Biochemist: The target is BolA-like protein 1 from leotiomyceta.

Target sequence: MASTSNTPVENTIREKITAALAPSTLVIRNDSHLHAHHEPMRGSASKETHFHVTITSALFQSKMQPARHRMVYSLLKEEMSREDGIHALQLKTRTPEEEVREKERRAAQAQA

Starting binder sequence: RPPRYRTIEFEAEDEDGNPYDVTLFYEDGILVAVFIFSRRLGRSYMIRMRGRYRSGREFYRRFFLRLVREYLQ

Modelled complex:
Amino acid sequence: MASTSNTPVENTIREKITAALAPSTLVIRNDSHLHAHHEPMRGSASKETHFHVTITSALFQSKMQPARHRMVYSLLKEEMSREDGIHALQLKTRTPEEEVREKERRAAQAQA
Amino acid sequence: RPPRYRTIEFEAEDEDGNPYDVTLFYEDGILVAVFIFSRRLGRSYMIRMRGRYRSGREFYRRFFLRLVREYLQ
Repeated sequence: MASTSNTPVENTIREKITAALAPSTLVIRNDSHLHAHHEPMRGSASKETHFHVTITSALFQSKMQPARHRMVYSLLKEEMSREDGIHALQLKTRTPEEEVREKERRAAQAQA
Repeated sequence: RPPRYRTIEFEAEDEDGNPYDVTLFYEDGILVAVFIFSRRLGRSYMIRMRGRYRSGREFYRRFFLRLVREYLQ
């Protein structure tokens, strides 16, 4: 039986980001469990409130981080406005060149 | 009628002098989201707001340092 039907917010993030940014890398992680401890989730049964999203897209070329953030917000504003939607989103946005440099930097640190 | 969007961008520092880029998103004059990018860590958070805060100064005074500590260590 399909067990992924209960992640509508994650599915929407994936669909909207894929359609608009054509990412070469898209990693979505549900971090909601890390944030439930401090404050009660009043009036909400939602388990999809906090995400970590990593996006590699050539469309970020020549854009500073504020412009990249605006692009992502514009795509997800509906999901961020709903009471049972996204409360916070950790973003890592990079171009393919930036992704290669990050991989090289991490490999050098692991060997050191 | 579609909502009217406006953004305000500014630079900020935490108590240790670490630099951040902050973007405030307004929808119909109400703050609806904030992005905080850490230049030191290369990471950012998009955090929804509930529309109570009207300016970057008010946001900085009330929330910036707490959000940095909560999300950006």

All structures and binding outcomes here are computed, not measured.

What does Y5R+A33E+F35V do to the binder?

Structural biologist: Predicted binding is essentially unchanged, so the starting design remains the template. Binder position 5 trades a hydrogen bond to target K77 for a like charge beside it. E33 loses alanine's contact with target Y73, while V35 keeps Y73 but loses H69. The pose also shifts, perhaps accommodating these changes.

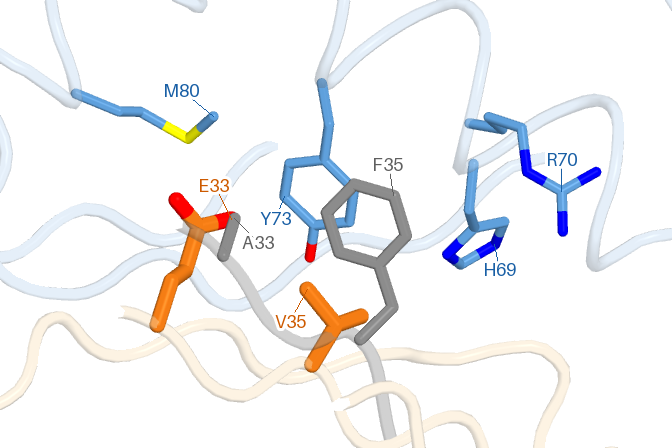
F35V and A33E near target H69, R70, Y73 and M80, with old side chains gray, new ones orange and target residues blue. Throughout, dashed lines are the polar contacts of just the one model drawn; some don't hold up in repeat predictions, and the text doesn't count them.

Biochemist: What about F25W+F35R?

Structural biologist: Predicted binding is greatly reduced, and no reliable complex emerges. Both phenylalanines lie against target Y73 in the template. Extra bulk or a charge may disrupt that aromatic cluster, but the two effects can't be separated.

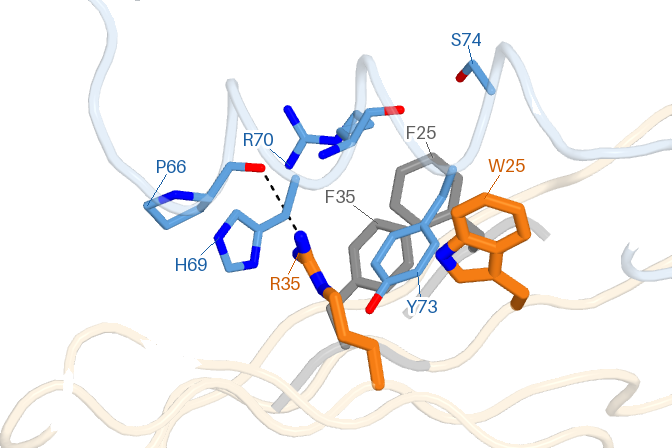
F35R and F25W with target H69, R70 and Y73.

Biochemist: And F37Y+E70M?

Structural biologist: The modelled interaction stays about the same. Y37 reaches target Q65, while M70 loses the glutamate's faint contact with target H35. Neither substitution is kept.

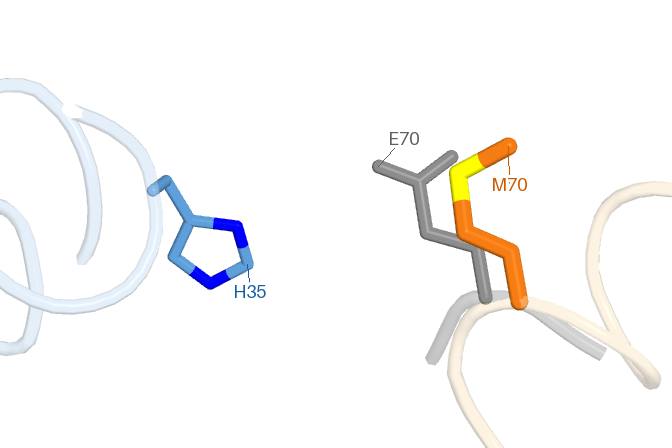
E70M beside target H35.

Biochemist: How does D21S+F35Y+Y71H fare?

Structural biologist: It is less likely to bind, by the model, and its placement is uncertain. In the template, D21 has no stable partner, whereas F35 meets target H69 and Y73, and Y71 meets target H35 and A88. That makes the ring substitutions the likelier causes.

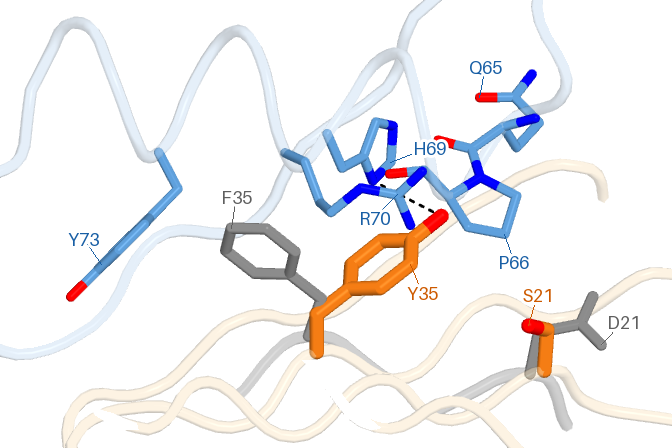
F35Y and D21S with target P66, H69 and Y73.

Biochemist: What does F25Y do alone?

Structural biologist: Predicted binding is effectively unchanged, and the template stays. Tyrosine rests against target R70 and Y73 as phenylalanine does, so the hydroxyl seems merely tolerated.

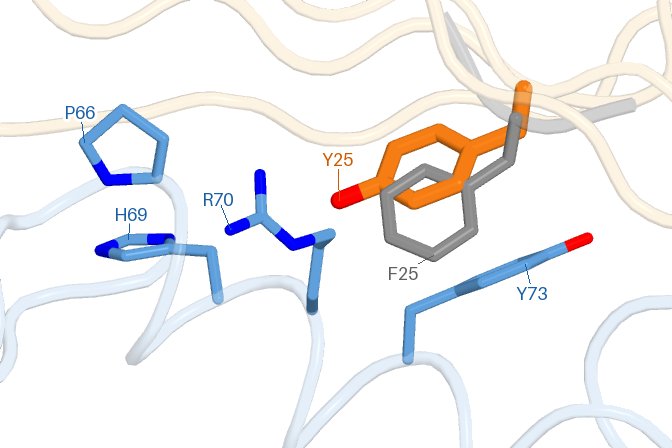
F25Y with target R70 and Y73.

Biochemist: And F25Y+S44R+M46F?

Structural biologist: The modelled interaction gets much weaker, with no dependable pose. In the template, S44 and M46 form backbone hydrogen bonds with target L91 and L89, pairing two strands. Serine also bonds to target H69, and methionine nestles among target V72, Y73 and M80. Since F25Y alone is tolerated, crowding by either larger strand residue is plausible.

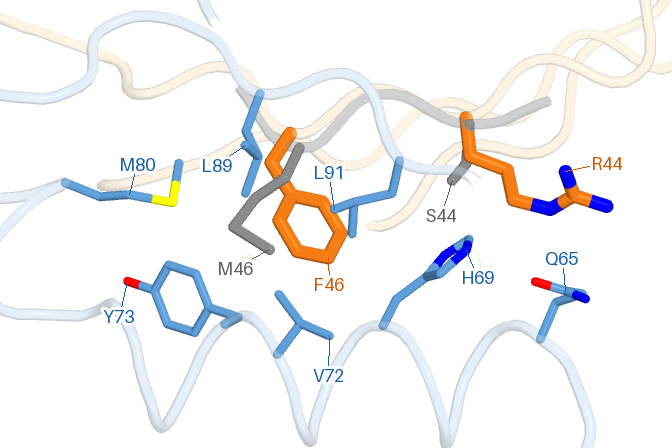
M46F and S44R with target H69, Y73, M80, L89 and L91.

Biochemist: What happens with R43E+E70L?

Structural biologist: Predicted binding is improved, and this variant becomes the template. Arginine only grazes the target strand, but E43 hydrogen-bonds to target H52 and Q90 and lies against K92. A negative charge probably suits that lysine's neighborhood better. L70 only brushes target H35, so the contacts point to E43, although it isn't isolated.

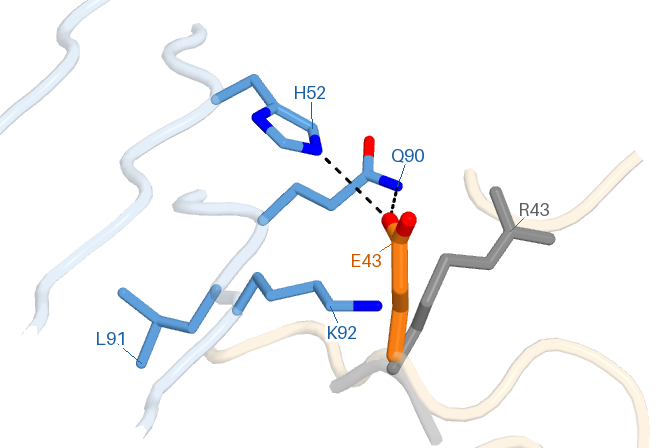
R43E with target H52, Q90 and K92.

Biochemist: What about R48W?

Structural biologist: Predicted binding is reduced. Arginine hydrogen-bonds to the target backbone at M80, R82 and E83, and also to H87. Tryptophan gives up those bonds to lie against target Y73, M80 and S81. This loop region apparently prefers arginine's several hydrogen-bond donors to a large ring.

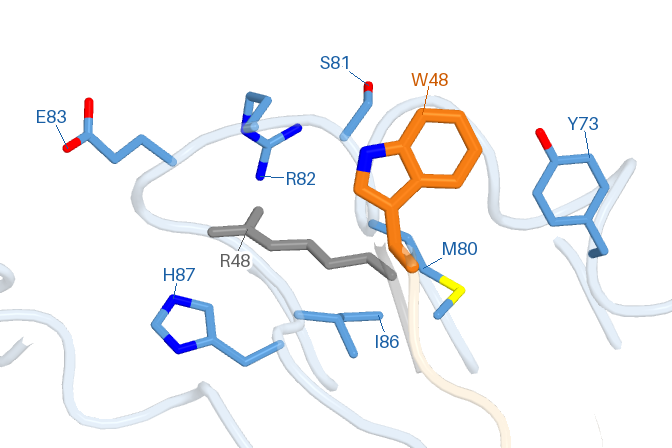
R48W with target M80, R82, E83 and H87.

Biochemist: And E9N+Y71N?

Structural biologist: The modelled interaction gets weaker. Y71 sits against target H35, H50 and A88 and hydrogen-bonds to H50, while E9 only skims target P66. Neither asparagine holds a contact, so the missing ring probably matters more.

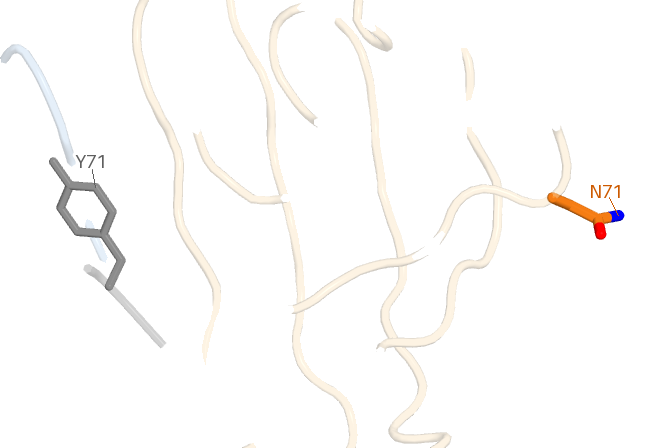
Y71N, with the old binder laid onto the new pose and no target residue close enough to draw.

Biochemist: What does Y71Q do by itself?

Structural biologist: By the model, this variant is less likely to bind. Glutamine keeps none of tyrosine's contacts. That isolates position 71 and suggests a flexible polar side chain can't replace the broad ring against the target's histidines.

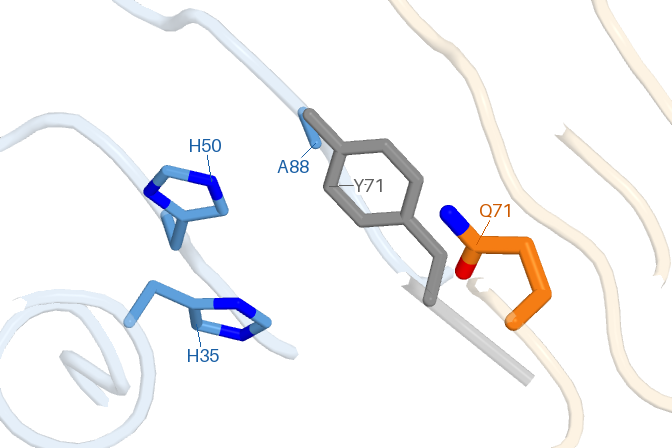
Y71Q with target H35, H50 and A88.

Biochemist: How about S44T?

Structural biologist: Predicted binding is about the same, so serine stays. Threonine preserves the hydrogen bond to target H69 and the backbone pairing with target L91, suggesting that either small hydroxyl side chain fits.

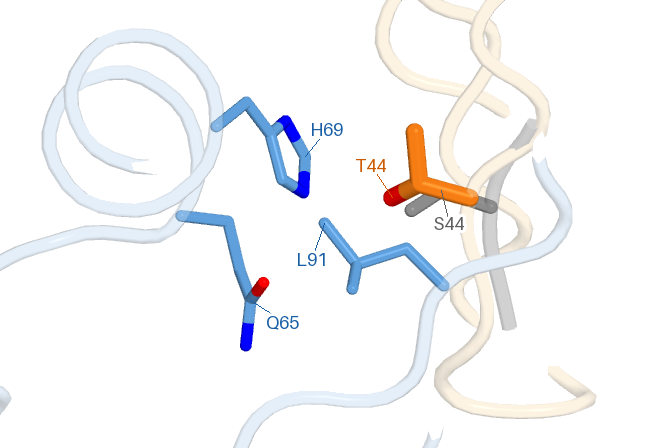
S44T with target Q65, H69 and L91.

Biochemist: And F25Y+E43G+Y71I?

Structural biologist: Predicted binding is sharply reduced, and the binder has no trustworthy placement. Glycine removes the side chain that bonds to target H52 and Q90, and generally destabilizes strands. Isoleucine removes the ring beside target H35 and H50. Either loss could contribute.

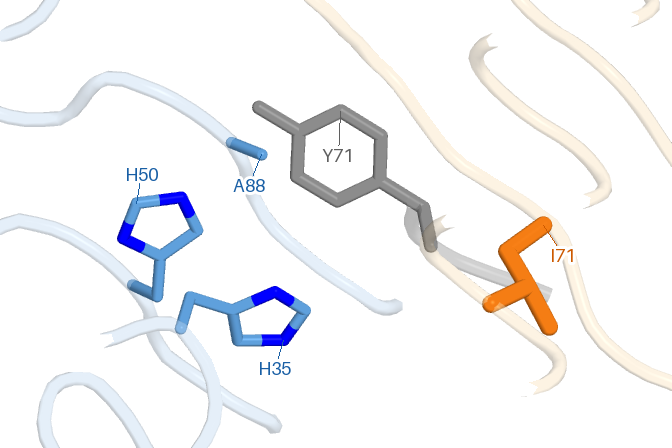
Y71I, with the variant laid onto the earlier design's pose near target H35, H50 and A88.

Biochemist: What comes of P3Q+M46L+L70Y?

Structural biologist: The modelled interaction holds roughly level, leaving the template as it is. Position 3 still just brushes target K77. L46 keeps methionine's contacts with target Y73, M80 and L89, but loses V72. Y70 hydrogen-bonds to target H35 and touches H38, while binder Y71 loses its packing against target H50. Gains and losses may cancel.

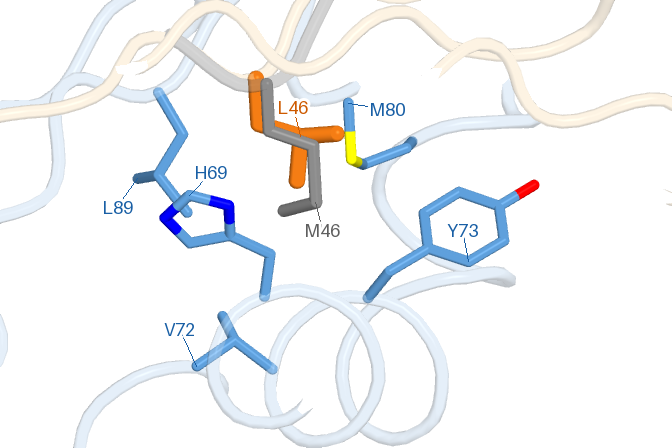
M46L with target V72, Y73, M80 and L89.

Biochemist: What about E9Q+F35Y?

Structural biologist: Predicted binding is largely unchanged, and neither is adopted. Q9 has no stable contact, and Y35 meets target H69 and Y73 as phenylalanine does. That tolerance makes Y71H the stronger suspect in D21S+F35Y+Y71H.

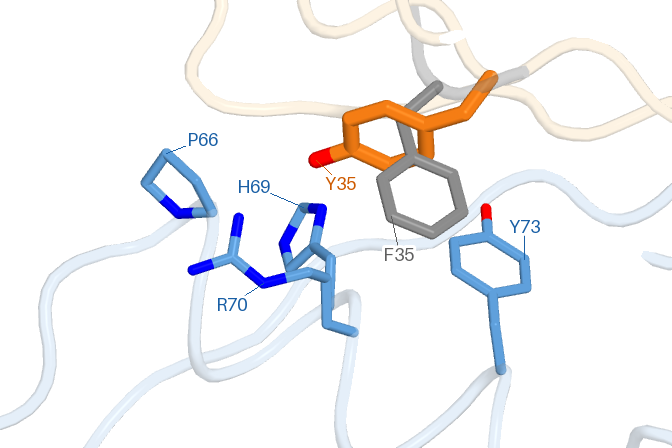
F35Y with target H69 and Y73.

Biochemist: And Y45V?

Structural biologist: The modelled interaction gets much stronger, making this the new template. Valine still touches target Q90, though without tyrosine's hydrogen bond. Nearby, binder S44 and the M46 backbone gain hydrogen bonds to target Y73, and binder F37 meets target H69. Binder F25 and A33 lose contact with Y73, and E43 loses its bond to Q90. Valine favors strands, and its compact shape may let the paired strands settle together better.

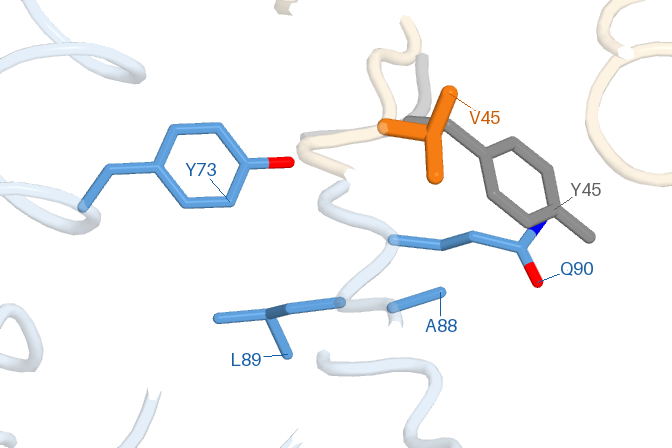
Y45V with target Y73, A88, L89 and Q90.

Biochemist: How does F35T+S44N compare?

Structural biologist: Predicted binding is reduced. T35 loses target Y73 and scarcely reaches H69. N44 keeps its bonds to target H69 and L91 but not to Y73, and the binder's M46 backbone loses its Y73 bond too. A looser hold on that tyrosine may be the cause, through either substitution.

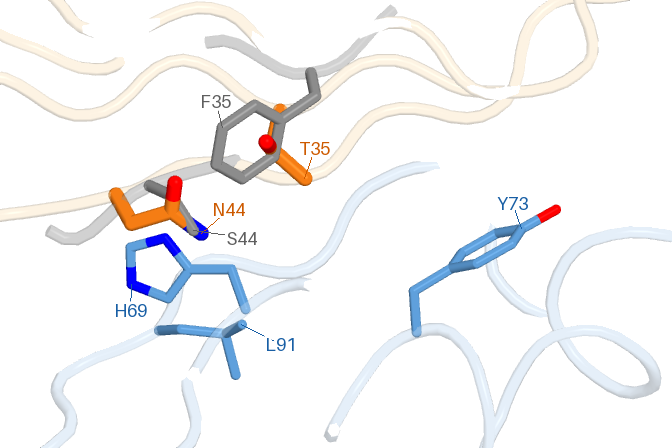
S44N and F35T with target H69, Y73 and L91.

Biochemist: What about F35I+L70R+L72F?

Structural biologist: This variant is more likely to bind, by the model, and becomes the template. I35 keeps target Y73 but loses H69. Binder R70 lies against target H35, whereas leucine only grazes H38. Position 72 has no stable target contact before or after. These contacts don't clearly explain the gain, and no single substitution can take the credit.

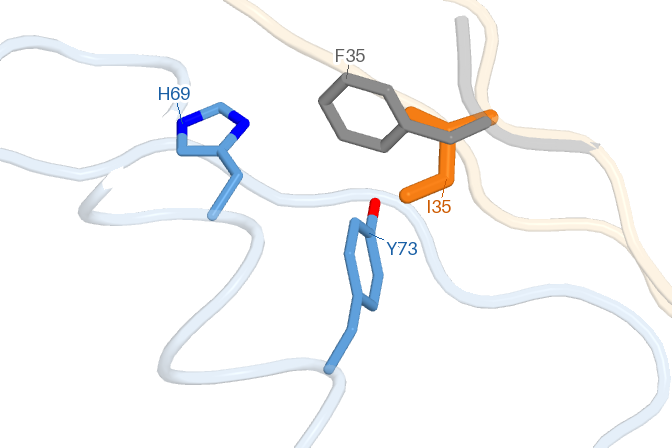
F35I with target H69 and Y73.

Biochemist: Which design ranks highest overall?

Structural biologist: The one carrying F35I+R43E+Y45V+E70R+L72F relative to the start. Its predicted binding is greatly improved, and its interface is modelled with confidence.

Its sequence is: RPPRYRTIEFEAEDEDGNPYDVTLFYEDGILVAVIIFSRRLGESVMIRMRGRYRSGREFYRRFFLRLVRRYFQ

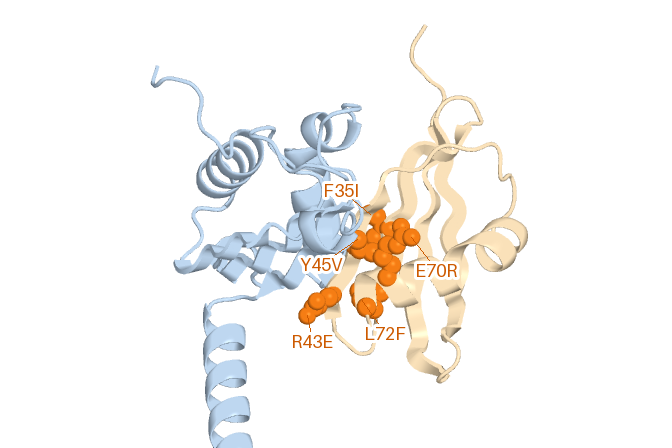
The whole final complex, with the target pale blue, the binder pale orange and side chains that differ from the start as orange spheres.

Biochemist: So what does this target want from a binder?

Structural biologist: The predictions favor a binder strand whose positions 44, 46 and 48 pair with the target backbone at L91, L89 and H87. Along it, they favor serine or threonine at 44 near target H69, and a flexible hydrophobic residue at 46 against target Y73 and M80, with leucine apparently tolerated in place of methionine. Valine at 45 gives the clearest single gain over the alternative, tyrosine. Arginine at 48 supplies hydrogen bonds to the target loop's backbone, and glutamate at 43 probably suits the area around target K92.

Beside that strand, they favor a hydrophobic or aromatic residue at binder position 35 against target Y73, with binder F37 covering target Q65 and H69. On the binder's helix, they favor keeping Y71 against target H35, H50 and A88, while neighboring position 70 accepts varied side chains.

They argue against tryptophan at 48 and against giving up Y71, since every variant lacking it has reduced predicted binding. Arginine or threonine at 35, arginine or asparagine at 44, phenylalanine at 46, glycine at 43 and tryptophan at 25 also look risky, though each appears only alongside other substitutions.